Researcher: The target is the cell division protein SepF from Fusobacteriaceae.

Target sequence: MVADNNNVDIVFLKPSKFEDCVICAKYIKEDKIVNMNLSQLDDKDSRRVLDYVAGAIFITKADIVNVGNRIFCSVPVNKSFLNETDRESVRDYETEEEIIRG

Starting minibinder: SEAQERANLRAMRRFFRLFAKQRKHGGVKMSAEEIIRAVARNMDMEPTPALVRRGERIMDEFEAQ

Predicted starting complex, target first:
């Protein structure tokens, strides 16, 4: 089950057939963080899915992480620490997390 | 299996590291608990309270870096 909605930046996908690669590539092109659990595919289709999305990953300059256990995560360039640092400000809730930790 | 469970836990830790970095930089709106539960669910693992607490601690550590 995918736990994301319209405003989440992370998509969790578990392709059950090669043709699901189109959905994976779509979200990669939308600059979302895309988690692809390929465990339901055989080795042939897993490779085909990875080869298909590799084009989208390359064009969008996404960073691909092999998480292990047949899971791969595509991280878009616009969510790298370099791109994000300039736009995010610290809020009081981060300070509250430190207090809770302590 | 024990080998599969160990592999799942290693993958989850890599996820927690990755998503902690994204949360630190404001690129992800999901709470740490929401991320941990989604990762566990995607891996067909039960997000027990112990797993959630451990994941939250790991993500906090990475966010502090």
């Amino acid at each position: 089950m995918v736990a994301d909605n319209n405003n989440v930046d992370i998509v969790f996908l578990k392709p059950s057939k090669f043709e699901d690669c189109v959905i994976c590539a779509k979200y990669i092109k939308e600059d979302k963080i895309v988690n692809m659990n390929l465990s339901q595919l055989d080795d042939k289709d897993s490779r085909r899915v990875l080869d298909y999305v590799a084009g989208a990953i390359f064009i969008t300059k996404a960073d691909i992480v092999n998480v292990g256990n047949r899971i791969f995560c595509s991280v878009p360039v616009n969510k790298s620490f370099l791109n994000e640092t300039d736009r995010e400000s610290v809020r009081d809730y981060e300070t509250e997390e430190e207090i809770i930790r302590g | 299996s024990e080998a599969q469970e160990r592999a799942n836990l290693r993958a989850m830790r890599r996820f927690f590291r990755l998503f902690a970095k994204q949360r630190k930089h404001g690129g992800v709106k999901m709470s740490a608990e929401e991320i941990i539960r989604a990762v566990a669910r995607n891996m067909d693992m039960e997000p027990t309270p112990a797993l959630v607490r451990r994941g939250e601690r790991i993500m906090d550590e990475f966010e502090a870096q």

Modeller: Every structure and binding effect discussed here is inferred by computation, and none is measured.

Researcher: The first step is G26->K + V28->W, in the binder's loop. G26 has no steady contact, while V28 rests on target I10. What happens?

Modeller: The pair underperforms the starting design in silico and is dropped. No reliable bound arrangement emerges. Tryptophan may be too large for the spot beside target I10, or the loop may need glycine's flexibility.

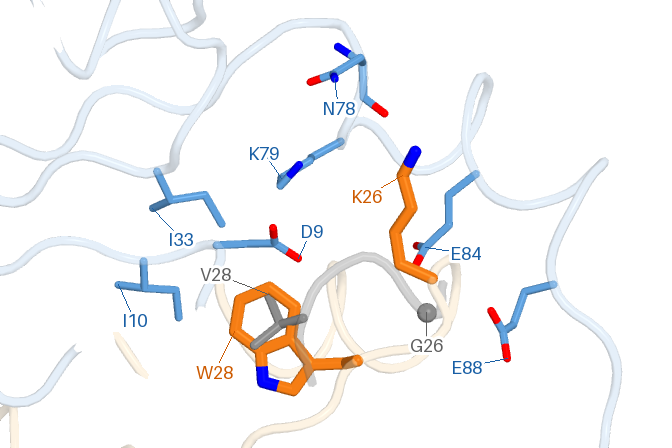
Binder G26->K + V28->W, with old side chains in gray, new ones in orange, and target residues, including I10 and K79, in blue. Throughout, dashed lines are the polar contacts of just the one model drawn; some don't hold up in repeat predictions, and the text doesn't count them.

Researcher: In helix 1, binder F15 lies against target N35, V67 and I71. What does F15->D do?

Modeller: The modelled interaction gets stronger, making this the best design so far. The aspartate hydrogen-bonds to target N35 and still touches V67. The binder shifts, and its F19 gains contact with target N35 and C73. Removing the ring may let the helix settle more comfortably.

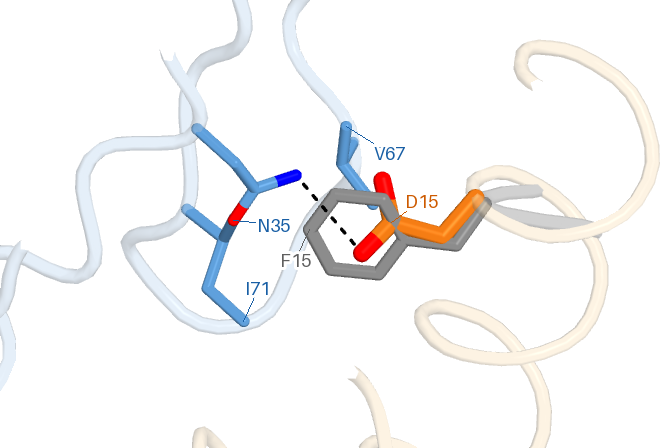
Binder F15->D beside target N35, V67 and I71.

Researcher: Binder A38, in helix 2, touches target F12. How does A38->W fare?

Modeller: It underperforms by a wide margin in silico, so alanine stays. The variant cannot be placed with confidence. Although aromatic rings often pair well, there is probably too little room here for tryptophan.

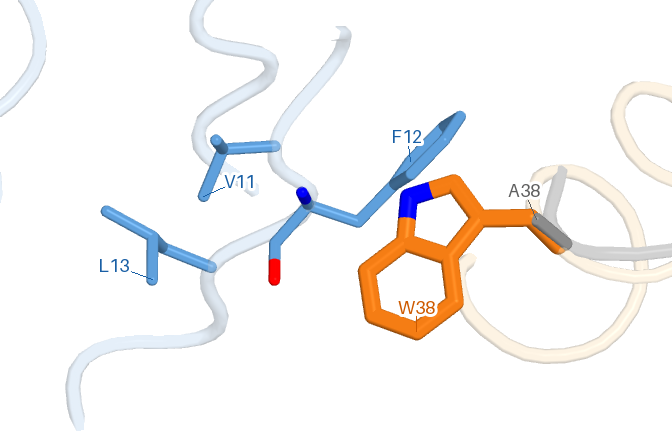
Binder A38->W with target V11, F12 and L13.

Researcher: Next is F19->L + G27->L. Binder F19 contacts target I10, F12, I33, N35 and C73, while the loop's G27 grazes target N7 and V8.

Modeller: The modelled interaction gets much weaker, and both are discarded. There is no dependable pose to inspect. Leucine plausibly cannot cover the broad, mostly nonpolar patch under the phenylalanine, though losing the glycine could also matter.

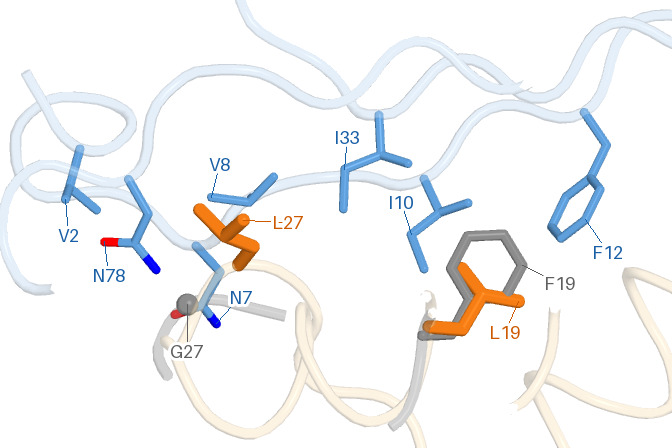
Binder F19->L + G27->L near target N7, V8, I10, F12 and I33.

Researcher: What about N8->D + K21->R in helix 1? Binder N8 hydrogen-bonds to target N69, and binder K21 has no consistent partner.

Modeller: This variant greatly underperforms in silico and is set aside. Its position on the target is uncertain. Aspartate adds a charge and loses the side chain's ability to donate a hydrogen bond, which might spoil the pairing with target N69, but this step cannot separate the two mutations.

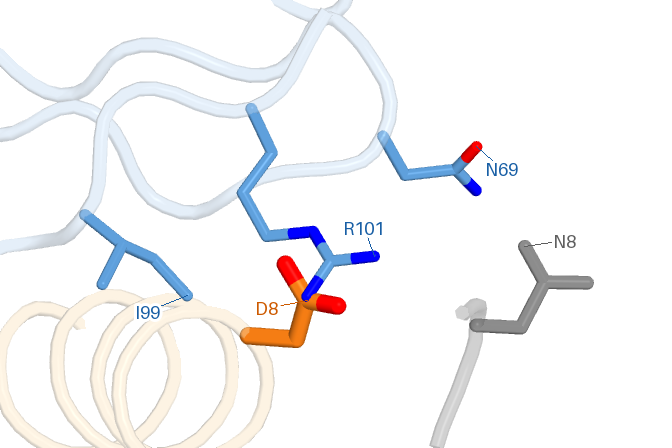
Binder N8->D with target N69, I99 and R101.

Researcher: Then comes Q4->E + D15->L. Binder Q4 hydrogen-bonds to target N69, while binder D15 bonds to target N35 and touches V67.

Modeller: The modelled interaction gets far stronger, and both mutations enter the best design so far. Binder E4 has no steady contact, and L15 sits against target N35 and V67. As the pose shifts, binder N42 gains a hydrogen bond to the backbone of target L13 and loses one to target K14. Leucine may restore nonpolar packing without a ring's bulk, although the glutamate could contribute through charge or helix stability.

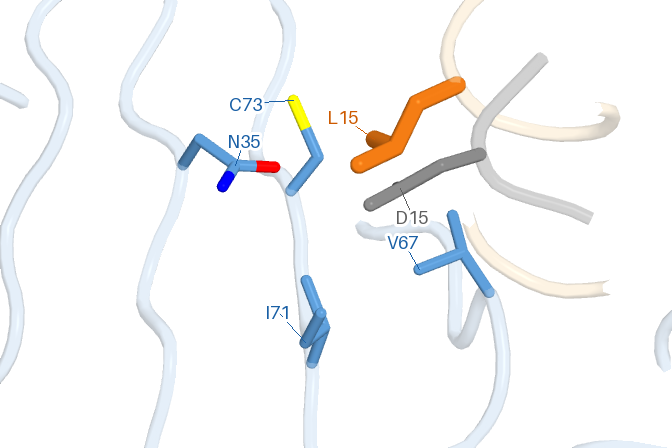
Binder D15->L among target N35, V67, I71 and C73.

Researcher: Binder K21 now brushes target N83 and D86. Does K21->M matter?

Modeller: The modelled interaction is about the same, so lysine remains. Methionine lies against target D86, and a shift brings binder H25 onto target L82. These contacts may be too peripheral to add much.

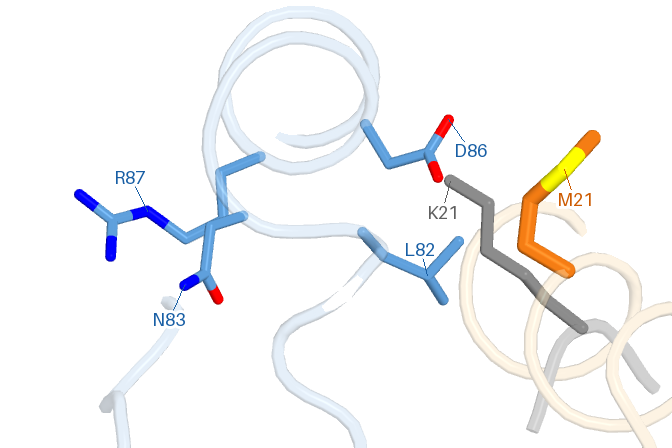
Binder K21->M near target L82, N83 and D86.

Researcher: And A7->K, where the helix 1 alanine only just reaches target N69?

Modeller: It performs on a par with the best design so far in silico and is not kept. Lysine does lean on target N69, but a flexible, probably exposed side chain may gain little from that.

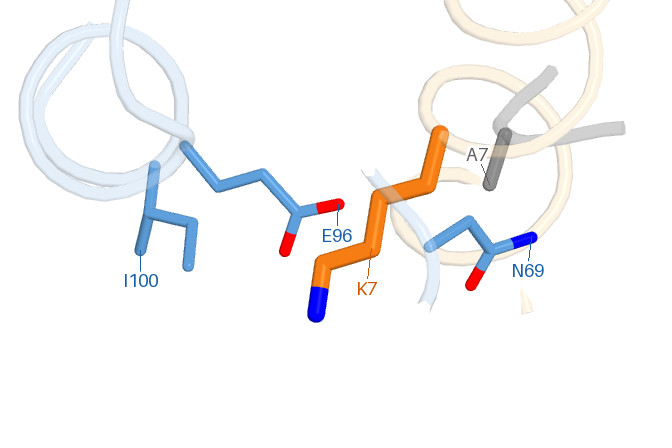
Binder A7->K with target N69, E96 and I100.

Researcher: A7->Q + K21->R revisits both positions, with their light contacts to target N69 and to target N83 and D86. What is the result?

Modeller: There is no appreciable change in silico, and neither is carried forward. Glutamine still only skims target N69. Arginine forms a salt bridge with target D86, and binder V28 picks up target D9. An exposed salt bridge often barely repays the cost of displacing water. Arginine's tolerance here also points to N8->D as the earlier problem, though the surrounding design has changed.

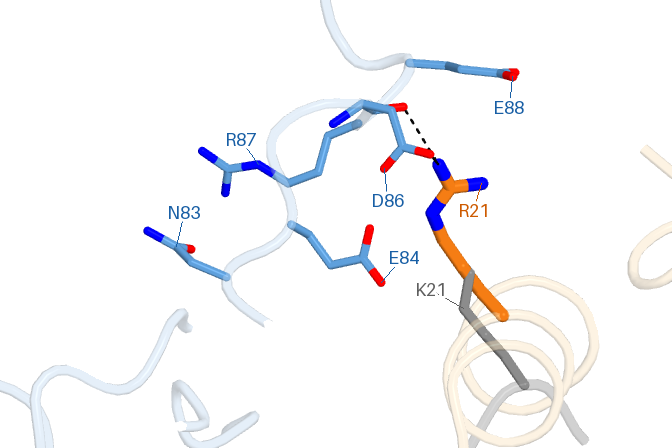
Binder K21->R beside target N83, E84 and D86.

Researcher: In the loop, binder K29 rests against target N5 and N6. What follows from K29->N?

Modeller: The modelled interaction holds roughly level, so K29 stays. Asparagine touches target N7 and hydrogen-bonds to D9, while its backbone pairs with that of target V8. Binder M30 also reaches target F12. The loop seems to exchange one set of contacts for another of similar worth.

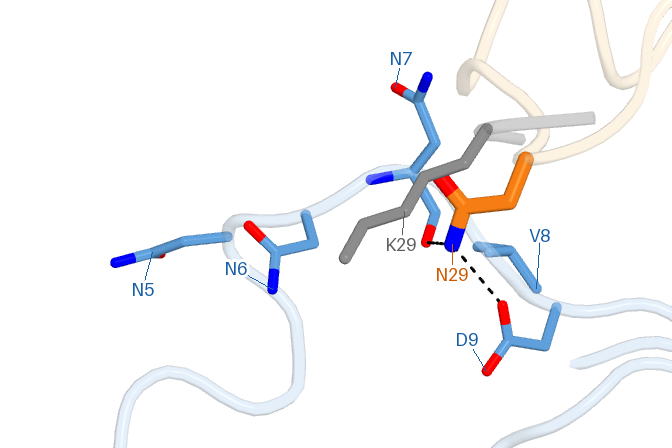
Binder K29->N along target N5 through D9.

Researcher: Binder N42, in helix 2, touches target F12 and hydrogen-bonds to target N35 and the L13 backbone. Its own backbone bonds to target N37. How does N42->V do?

Modeller: It underperforms severely in silico and is rejected. No trustworthy pose is found. Valine cannot make the amide's hydrogen bonds, which probably help locate this helix, and its branched shape is also awkward in helices.

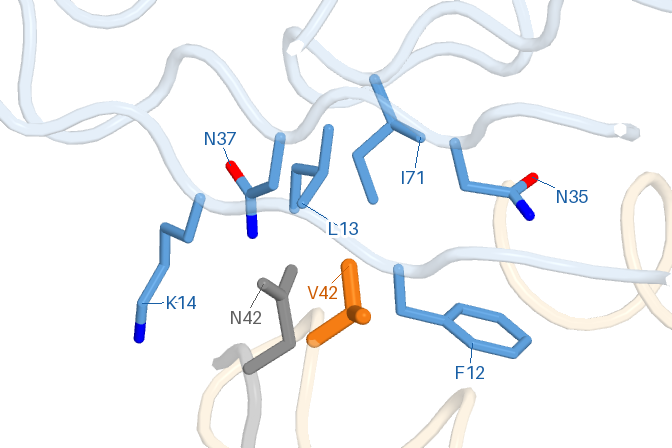
Binder N42->V with target F12, L13, N35 and N37.

Researcher: Also in helix 2 is I35->V + A38->Q. Binder I35 contacts target I10, and binder A38 contacts target F12.

Modeller: The pair roughly ties in silico, leaving the best design so far unchanged. The shorter valine leaves target I10 and only grazes F12, while glutamine maintains contact with F12. Position 38 apparently accepts a longer, flexible side chain, perhaps because it can bend away where tryptophan cannot.

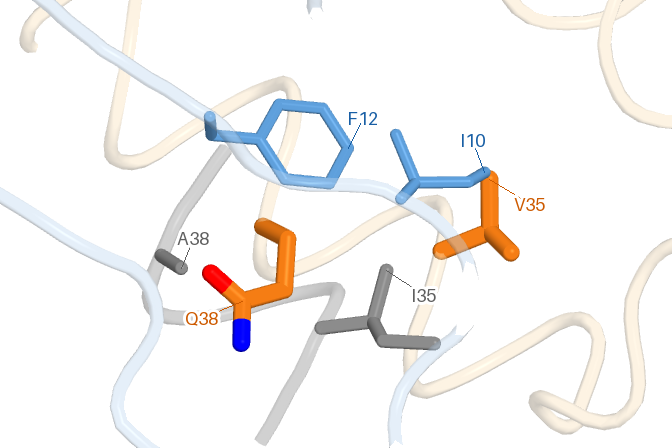
Binder I35->V + A38->Q beside target I10 and F12.

Researcher: What of N8->L + G27->I? Binder N8 has its hydrogen bond to target N69, and binder G27 makes faint contact with target K79.

Modeller: The modelled interaction hardly moves, and neither is adopted. Leucine rests on target N69. Isoleucine meets target K79 and L82 and makes a backbone hydrogen bond with target V8. New loop contacts might offset the lost bond, or both mutations may be neutral. Since position 27 can take a bulky residue here, F19->L looks the likelier cause of that earlier loss.

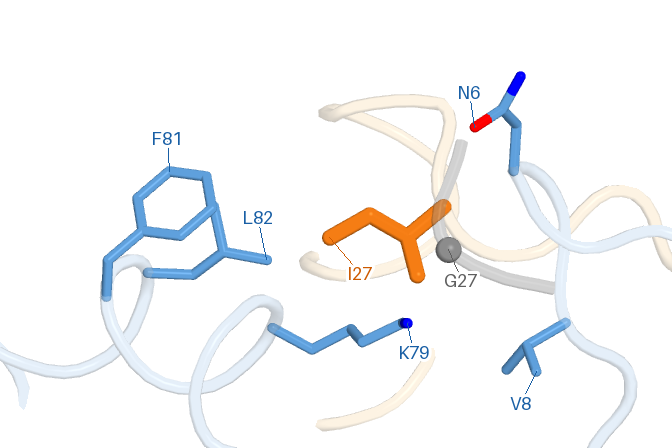
Binder G27->I near target V8, K79 and L82.

Researcher: Binder V28 sits on target I10, and binder V39 on target F12. How does V28->A + V39->L compare?

Modeller: The modelled interaction gets weaker, so both valines stay. Alanine loses target I10 and merely brushes D9, while leucine retains target F12. The binder shifts and gains contacts with target C73, V65 and K14, but its N42 loses the hydrogen bond to target N35. Either uncovering target I10 or pushing on helix 2 with a larger residue could be responsible.

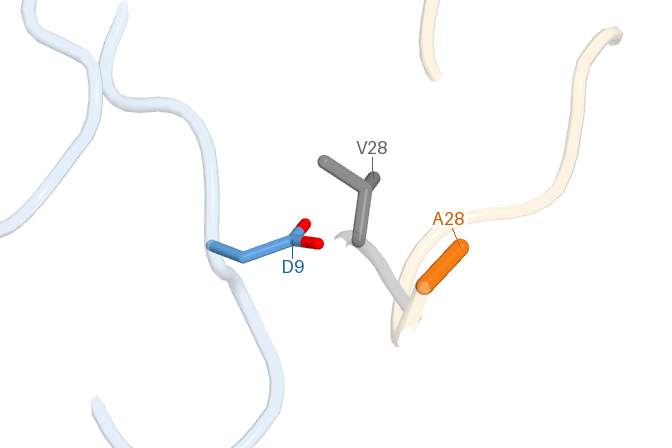
Binder V28->A with target D9.

Researcher: Next is A7->F + M30->K. Binder A7 lightly touches target N69, and the loop's M30 lies against target I10.

Modeller: That combination underperforms in silico and is dropped. Phenylalanine finds target I100 and binder Q22 gains target K79, but lysine scarcely reaches target I10. A charged group probably suits that nonpolar spot poorly, though the phenylalanine may share the blame.

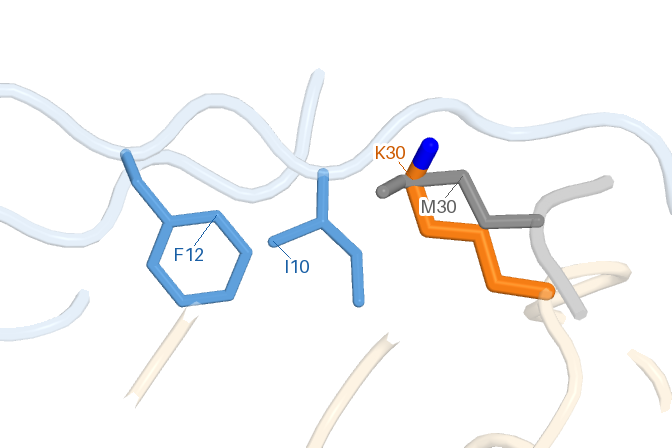
Binder M30->K beside target I10 and F12.

Researcher: Binder L15 contacts target N35 and V67. What happens with L15->W?

Modeller: The modelled interaction becomes far weaker, and leucine is retained. Tryptophan touches target F12, N35, V67 and I71 and hydrogen-bonds to N35. However, the pose shifts: binder R14 loses its bond to the backbone of target V67, and binder L18 and F19 lose target V75 and C73, respectively. A large ring here seems to unseat its neighbours, which fits the earlier gain on removing phenylalanine.

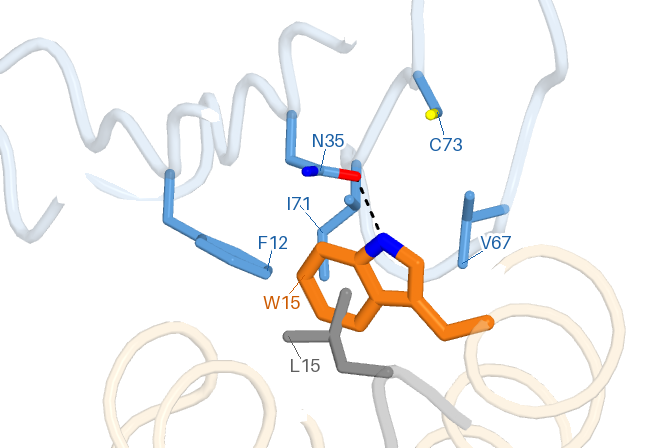
Binder L15->W among target F12, N35, V67 and I71.

Researcher: Further along helix 1, binder Q22 touches target I33. What does Q22->L bring?

Modeller: It comes out about even in silico and is not taken up. Leucine keeps target I33 and adds L82, but the binder moves and its L15 loses target N35. The gain and loss may cancel.

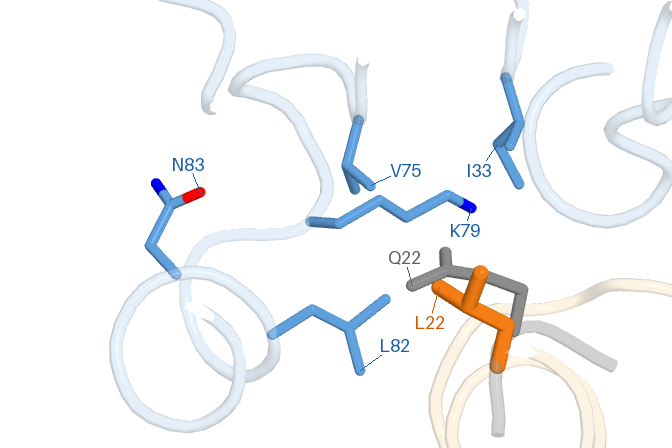
Binder Q22->L near target I33, K79 and L82.

Researcher: Which design is best overall?

Modeller: The one carrying Q4->E + F15->L relative to the start, with position 15 reached by way of aspartate. It far outperforms the starting design in silico, and its interface is predicted with confidence.

Final sequence: SEAEERANLRAMRRLFRLFAKQRKHGGVKMSAEEIIRAVARNMDMEPTPALVRRGERIMDEFEAQ

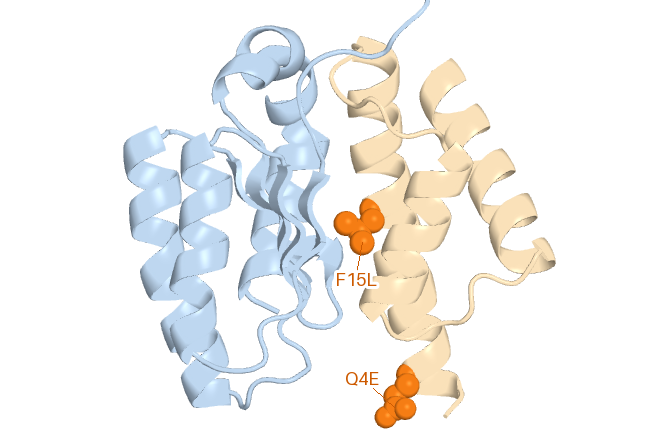
The final complex, with the target in pale blue, the binder in pale orange, and binder E4 and L15 as orange spheres.

Researcher: So what does this target want from a binder?

Modeller: The predictions favor nonpolar coverage of the target's strands, around I10, F12, V67, I71, C73 and V75. In binder helix 1, that means a medium-sized side chain such as leucine at 15, alongside L18 and probably an aromatic ring at 19. Binder V28, M30 and I35 cover target I10, while binder A38 and V39 meet target F12.

Among polar contacts, the clearest preference is for the hydrogen-bonding asparagine at binder position 42. Binder N8 bonds to target N69, though leucine is tolerated there in one pairing. Binder R14 bonds to the backbone of target V67, binder M43 touches target I71, and binder D44 forms a salt bridge with target K14, but these positions, like L18, are untested.

The predictions disfavor tryptophan at binder positions 15 and 38, and valine at 42. Paired mutations also suggest avoiding aspartate at 8, a smaller residue at 19, large size changes at 28 and lysine at 30. Extra contacts at the rim, from binder positions 7, 21, 22, 27 and 29, bring little predicted benefit. What the predictions favor most is a central set of side chains sized so that their neighbours can also reach the target.